Designing an antibody against a Rhodococcus single-stranded DNA-binding protein

The surface our antibody covers is a helix on a Rhodococcus single-stranded DNA-binding protein, along with nearby strands and loops. It mixes exposed hydrophobic side chains with polar and charged ones. Every structure and every change in binding here is a prediction, not a measurement.

Here is the target: MALANLSGKGFIIGEIELKFIGDRPVANFPVAFNKDKKNESTGQWEKDKSAVIRCAAWGPLAEFVKENFDAKTEIELSGEFYIRPYEKDGETRQSAELTVRTVSSPIPKRKSNNDAPADPWGSA

And here are the starting antibody variable domains: VH: EVQLQQSGAELVRAGSSVKMSCKASGYTFTNYAINWVKQRPGQGLEWIGYIYPGNGNTKYNEKFKGKTTLTVDKSSSTAYMQLRSLTSEDSAVYFCARAYFQYGTSALDYWGQGTTLTVSS VL: DIQMTQTTSSLSASLGDRVTISCRASQDIDDNVNWYQQKPDGTVSLLIYYASDLQSGVPSRFSGSGSGTDYSLTISNLEQEDIATYFCQQAFVYPFTFGGGTKLEIK

Predicted structure:
């Protein structure tokens, strides 16, 4: 028995929280996955579907992500997906969670927009 | 094809410094950390540290802090390692290797050919 | 720091043999182990990552196994080109550490 695997290219959209459980670091960060579509009437691109998933990275990856990325960083990742229920304001809510297994920095295609909000050099 | 081409062998005197290079090609240099590994003759491998060319950040094995400095030149896709205050303990082959993360860990998926350093008294 | 131990420093086998190289971690590393091959000319390449995943371009006669603290690299149908030194490496926490290596020779 195993949880579902999820993979995709998205953007880190919030602060990366690094903490230690014993000697092992964990980084928590939200990633947005968006799909755009072309509007038939205007010819302009608009957001079609989106998901925000709360990612957790462990070990050396956690430290690497915290030290080297921030919000707007584009990231390609895969991992183990699950839904975690939690209580807030007397209501049960659902959190989409991903335990990260693999990470790479996406390489922009020659035709892609280099104005992407994630720029590995740009925070300096 | 990913390649890491390292600079040639070095023979240097004890007490001096040396700087060796690792030129990357076949991939986007700024997207992957470059790790450095030391191998003494007939011995195992020691991880020295990494540099992330995207922002220039480094992480060092504590054993090598004070001995080594890692830098990059993004315009030439080249990583550098400087070793200072050389002793015979620094005589080794030094590798650069590209890091690729798997399951929250790092694998060194492409290695340079190594640079042999010999330190003479 | 996590100590990685390869108790066998040298191993001789015949062509066509099945060879197993062992590696033990000083603590549970949750499959965060990689295997590297260093040829006699000094070149190093990744064989196996995450205990059992085969790197692209590596012959299928190489396989990895194990869990917890105990891991193994297996070479089935040993070939002449497999003469090399094999290193395990933990990637569970910094600093990364390597086993002492196992030199494989053909007898």
């Amino acid at each position: 028995m195993a949880l579902a695997n999820l993979s995709g290219k998205g953007f880190i959209i919030g602060e990366i929280e690094l903490k230690f459980i014993g000697d092992r670091p964990v980084a928590n960060f939200p990633v947005a996955f968006n799909k755009d579509k072309k509007n038939e009437s205007t010819g302009q691109w608009e957001k079609d579907k989106s998901a925000v998933i709360r990612c957790a990275a462990w070990g050396p990856l956690a430290e690497f992500v915290k030290e080297n990325f921030d919000a707007k960083t584009e990231i390609e990742l895969s991992g183990e997906f699950y839904i975690r229920p939690y209580e807030k304001d007397g209501e049960t809510r659902q959190s989409a969670e991903l335990t990260v297994r693999t990470v790479s920095s996406p390489i922009p295609k020659r035709k892609s927009n280099n104005d992407a909000p994630a720029d590995p050099w740009g925070s300096a | 094809e990913v390649q890491l081409q390292q600079s040639g062998a070095e023979l240097v005197r004890a007490g001096s410094s040396v700087k060796m290079s690792c030129k990357a090609s076949g991939y986007t240099f700024t997207n992957y950390a470059i790790n450095w590994v030391k191998q003494r003759p007939g011995q195992g491998l020691e991880w020295i540290g990494y540099i992330y060319p995207g922002n220039g950040n480094t992480k060092y094995n504590e054993k090598f802090k004070g001995k080594t400095t890692l830098t990059v030149d993004k315009s030439s896709s080249t990583a550098y390692m400087q070793l200072r205050s050389l002793t015979s303990e620094d005589s080794a082959v030094y590798f650069c290797a590209r890091a690729y993360f798997q399951y929250g860990t790092s694998a060194l998926d492409y290695w340079g050919q190594g640079t042999t350093l010999t330190v003479s008294s | 720091d996590i100590q990685m131990t390869q108790t066998t420093s040298s191993l001789s086998a015949s062509l066509g043999d099945r060879v197993t190289i062992s590696c033990r971690a000083s603590q549970d590393i949750d499959d965060n182990v990689n295997w590297y091959q260093q040829k006699p000319d000094g070149t190093v390449s990744l064989l196996i990552y995450y205990a059992s995943d085969l790197q692209s371009g590596v012959p299928s006669r190489f396989s990895g196994s194990g869990s917890g603290t105990d891991y193994s690299l297996t070479i089935s149908n040993l070939e002449q080109e497999d003469i090399a030194t094999y290193f395990c490496q933990q990637a569970f926490v910094y600093p990364f550490t390597f086993g002492g290596g196992t030199k494989l020779e053909i007898k």

Numbering runs sequentially along each chain, and antibody residues are marked heavy or light. Each candidate is made from, and compared with, the best design so far, which we call the reference.

We begin with light Y94->E, after which predicted binding is weaker. The tyrosine lies against target P60 and E63. The candidate cannot be placed reliably, but trading that ring for a negative charge near a glutamate is a plausible cause.

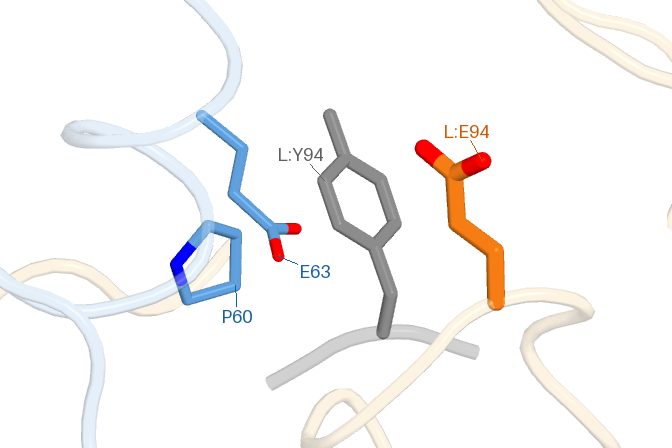
Light Y94->E beside target P60 and E63, with the old side chain gray, the new one orange and the target's residues blue. Here and below, any dashes link polar atoms that lie close in one sampled model; the text counts only contacts that most of the models share.

After light N32->P, the binder is expected to lose affinity. The asparagine only grazes target R24, and the candidate's position is uncertain. Proline may distort the loop, though the contacts cannot tell us.

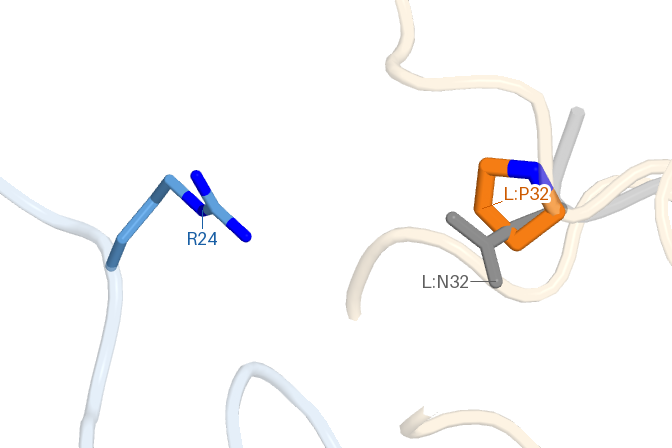
Light N32->P near target R24.

Heavy F101->Y + heavy Y103->R is likely detrimental to binding. In the reference, the phenylalanine rests on target L61 and F64, while the tyrosine meets target R101 and hydrogen-bonds to it backbone to backbone. Without a dependable structure, we can only suspect a hydroxyl in a greasy patch or repulsion between arginines. We keep the starting design.

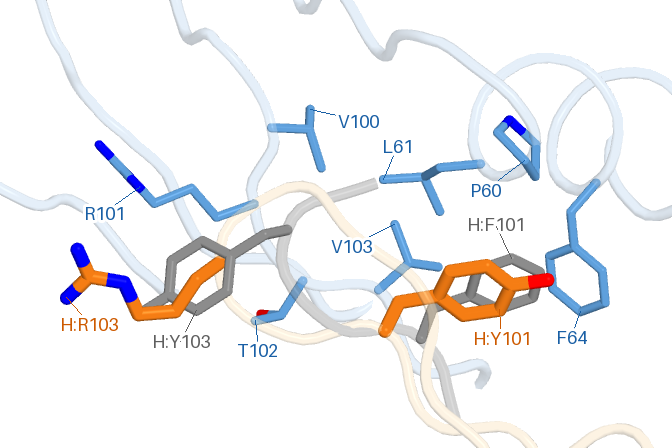
Heavy F101->Y + heavy Y103->R, with target L61, F64 and R101.

With heavy N31->K + heavy Y103->K, the complex is predicted to be tighter, and this becomes the reference. Where the asparagine touched target S105, heavy K31 forms a salt bridge with target E76. Heavy K103 keeps only faint contact with target R101, while heavy Y52 and N55 gain hydrogen bonds to the target backbone. The bridge is an appealing explanation, but the edits arrive together.

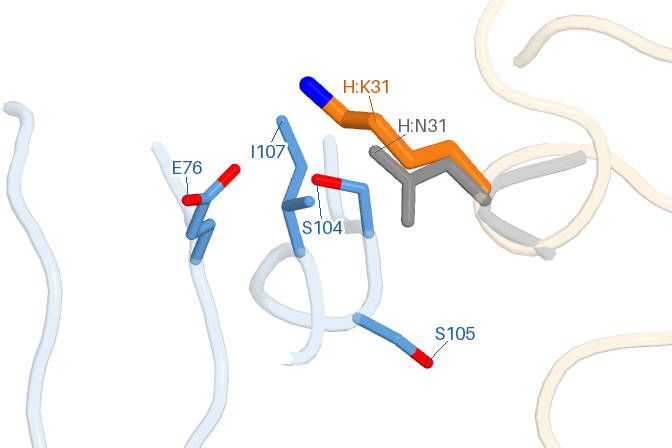
Heavy N31->K near target E76 and S105, with the old binder laid onto the new pose.

For heavy F101->H + heavy K103->Y, the computed call is roughly unchanged, so the reference stays. Histidine keeps target P60 and L61 but loses F64. The restored tyrosine hydrogen-bonds to target N5 and touches E80 and R101, while heavy G104 loses its backbone bond to target R101. Gains and losses may cancel.

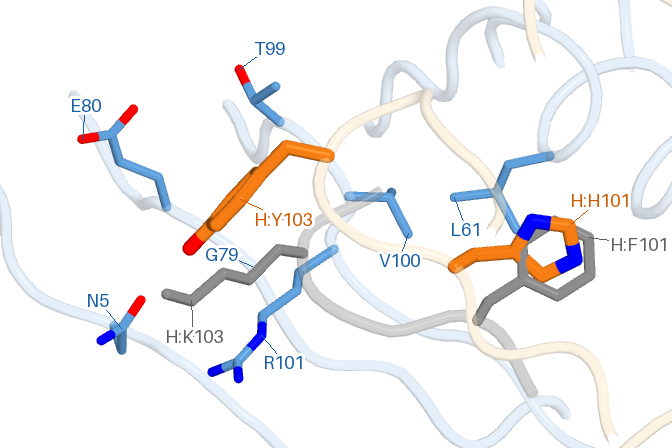
Heavy F101->H + heavy K103->Y, with target N5, L61, E80 and R101.

Modelled binding after heavy N55->S is stronger, and we carry the serine forward. It gives up a hydrogen bond to the backbone of target N68, but still bonds to that side chain and now nestles against it. Heavy K31 also reaches target S104. Perhaps the shorter residue allows a closer fit.

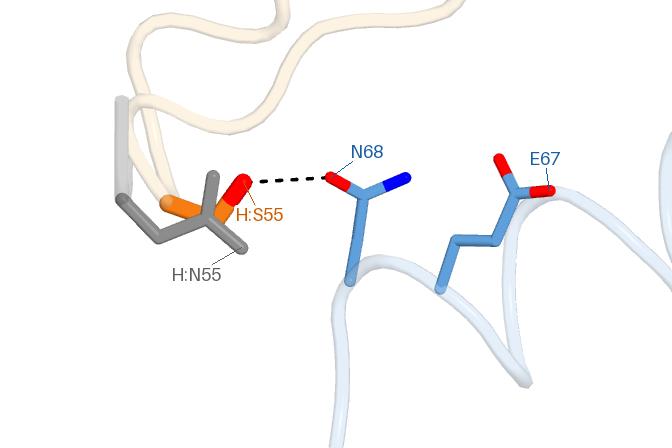
Heavy N55->S beside target E67 and N68.

After heavy S55->H + light F92->Y + light F96->V, we see a large predicted loss of affinity. The histidine and tyrosine preserve contact with target N68 and R24, respectively, but valine loses hold of target P60. The binder shifts, separating heavy K31 from target S104 and heavy Y52 from target F69. The missing ring over the proline is a suspect, though it is never tested alone.

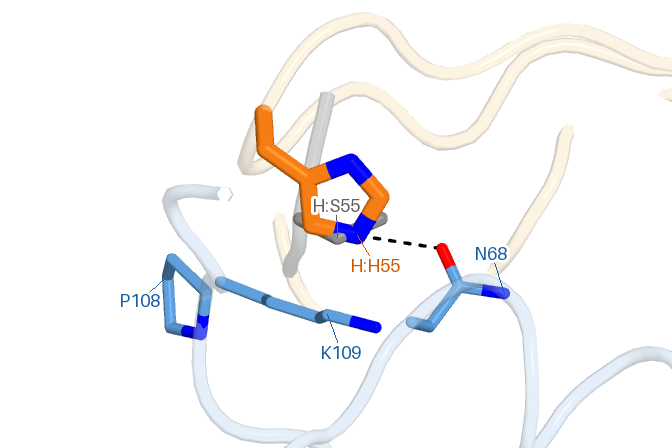
Heavy S55->H with target N68, P108 and K109.

Heavy K59->R is predicted to be strongly detrimental. Lysine bridges target E63 and E67, whereas arginine holds only E63. The binder moves and finds other contacts along the helix, but heavy K31 loses its bridge to target E76 and heavy Y50 leaves target F64. In this background, accommodating the larger group seems to cost contacts elsewhere.

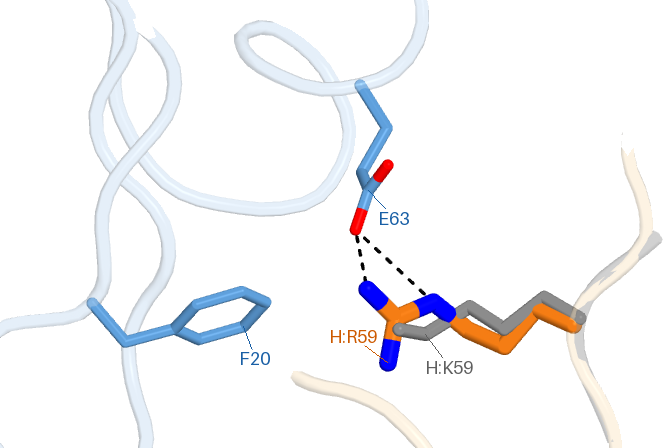
Heavy K59->R near target F20 and E63, with the old binder laid onto the new pose.

The complex bearing heavy T28->V + heavy S55->N + heavy G104->D is likely far looser. Valine makes less contact with target I107, and asparagine undoes the earlier serine edit. Aspartate swaps glycine's backbone bond to target R101 for salt bridges with target R24 and R101. Those look attractive, and the contacts do not explain so large a drop.

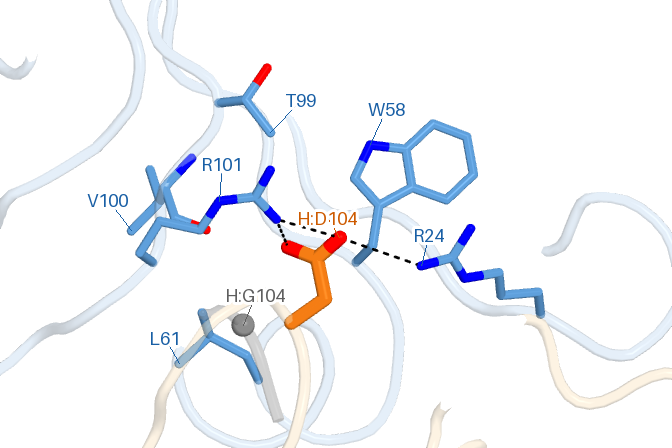
Heavy G104->D among target R24, W58, L61 and R101.

For light A91->L, the computed call is greatly weakened binding. Either side chain merely brushes target P60, yet the antibody now sits differently on the target. There may simply be no room for leucine in the original arrangement.

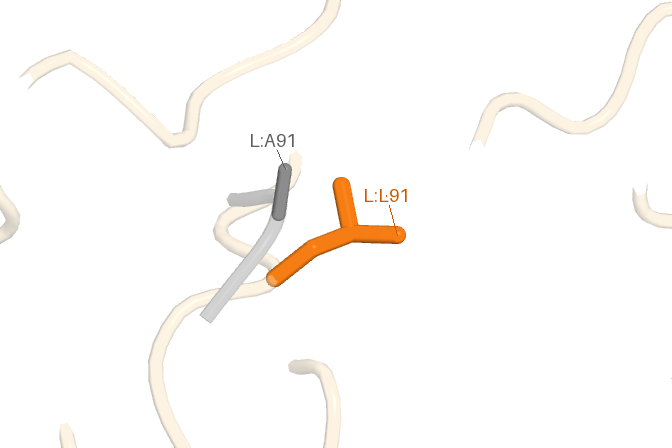
Light A91->L, with no target residue close enough to be drawn.

Predicted binding after heavy K103->V is weaker. Lysine skims target R101, and valine does little more against R101 and T102. Meanwhile heavy F101 loses contact with target P60, suggesting an indirect effect through the shape of the loop.

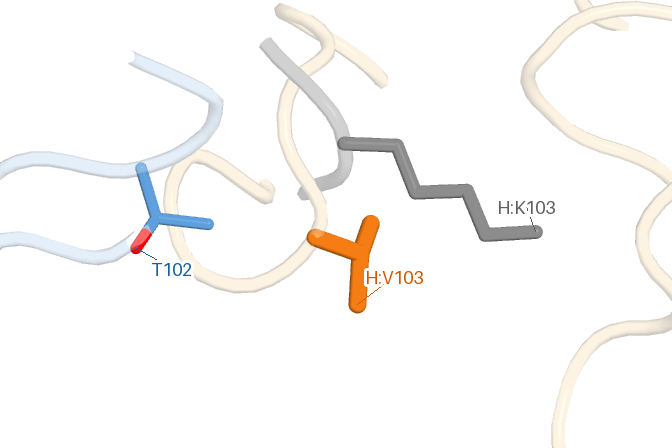
Heavy K103->V near target T102, with the old binder laid onto the new pose.

After light V93->R, the binder is expected to gain affinity, and we have a new reference. Valine hardly reaches target D23, P25 and P60. Arginine, long and positively charged, forms a salt bridge with target D23, which probably accounts for the gain.

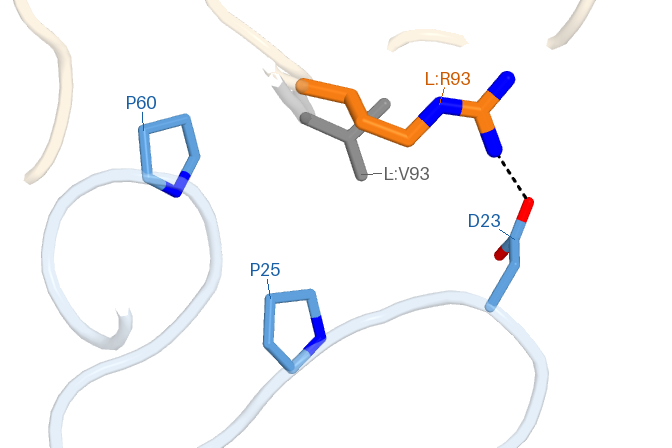
Light V93->R with target D23, P25 and P60.

Heavy K59->R + heavy Q102->N + heavy A107->T is likely beneficial for binding, and all three edits carry forward. This time arginine bridges both target E63 and E67, just as lysine does. Heavy N102 only grazes target R101, and heavy 107 has no lasting target contact before or after. The contacts leave the gain unexplained, but notice that the same arginine fares differently in different company.

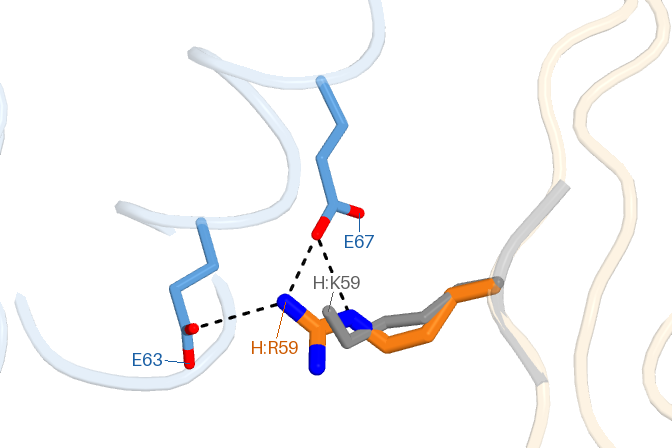
Heavy K59->R beside target E63 and E67.

With heavy K31->E + light F96->N, the modelled complex is far looser. Glutamate replaces the salt bridge to target E76 with a like charge, and asparagine scarcely meets target P60, where the ring used to rest. Hydrogen bonds from heavy Y52 to target S105 and heavy G104 to target R101 also go. Both repulsion and lost packing may contribute.

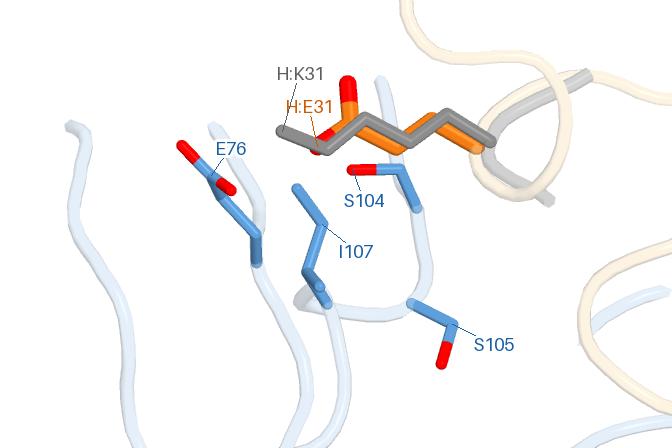
Heavy K31->E with target E76, S104, S105 and I107.

For heavy A33->G + heavy Y52->F + heavy R59->K, the prediction is weakened binding. Glycine gives up a marginal contact with target F64. Phenylalanine, lacking the hydroxyl, loses the hydrogen bonds to target S105, and its contact with target F69 goes too. The binder shifts, and heavy K31 leaves target I107. Lysine keeps the salt bridges, so the hydroxyl is a reasonable suspect, though we cannot separate the edits.

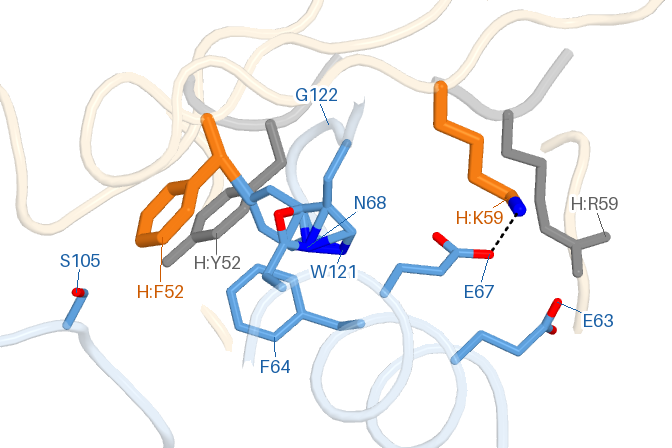
Heavy Y52->F + heavy R59->K, with target E63, F64, E67, N68 and S105.

The best design overall therefore carries heavy N31->K + N55->S + K59->R + Q102->N + Y103->K + A107->T, together with light V93->R. It is predicted to bind far better than the start, and its interface is modelled with confidence.

Here is its sequence: VH: EVQLQQSGAELVRAGSSVKMSCKASGYTFTKYAINWVKQRPGQGLEWIGYIYPGSGNTRYNEKFKGKTTLTVDKSSSTAYMQLRSLTSEDSAVYFCARAYFNKGTSTLDYWGQGTTLTVSS VL: DIQMTQTTSSLSASLGDRVTISCRASQDIDDNVNWYQQKPDGTVSLLIYYASDLQSGVPSRFSGSGSGTDYSLTISNLEQEDIATYFCQQAFRYPFTFGGGTKLEIK

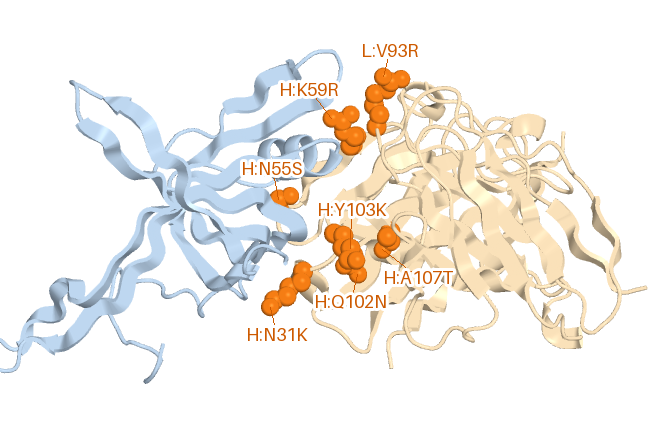
The whole final complex, with the target pale blue, the binder pale orange and side chains that differ from the start as orange spheres.

So what does this target want? At the center, the predictions favor aromatic rings over target P60, L61 and F64, supplied by heavy Y50, Y52 and F101 and light Y94 and F96. Around them, they favor positive side chains facing acidic ones: heavy K31 at target E76, light R93 at target D23, and lysine or arginine at heavy 59, depending on context, spanning target E63 and E67. The favored design also has a small polar serine at heavy 55 for target N68, the heavy Y52 hydroxyl for target S105, and the heavy G104 backbone for target R101.

The predictions argue against glutamate at light 94, proline at light 32, a bulky leucine at light 91 and valine at heavy 103. Less directly, from combined edits, they warn against acids at heavy 31 and 104, and against giving up the ring at light 96.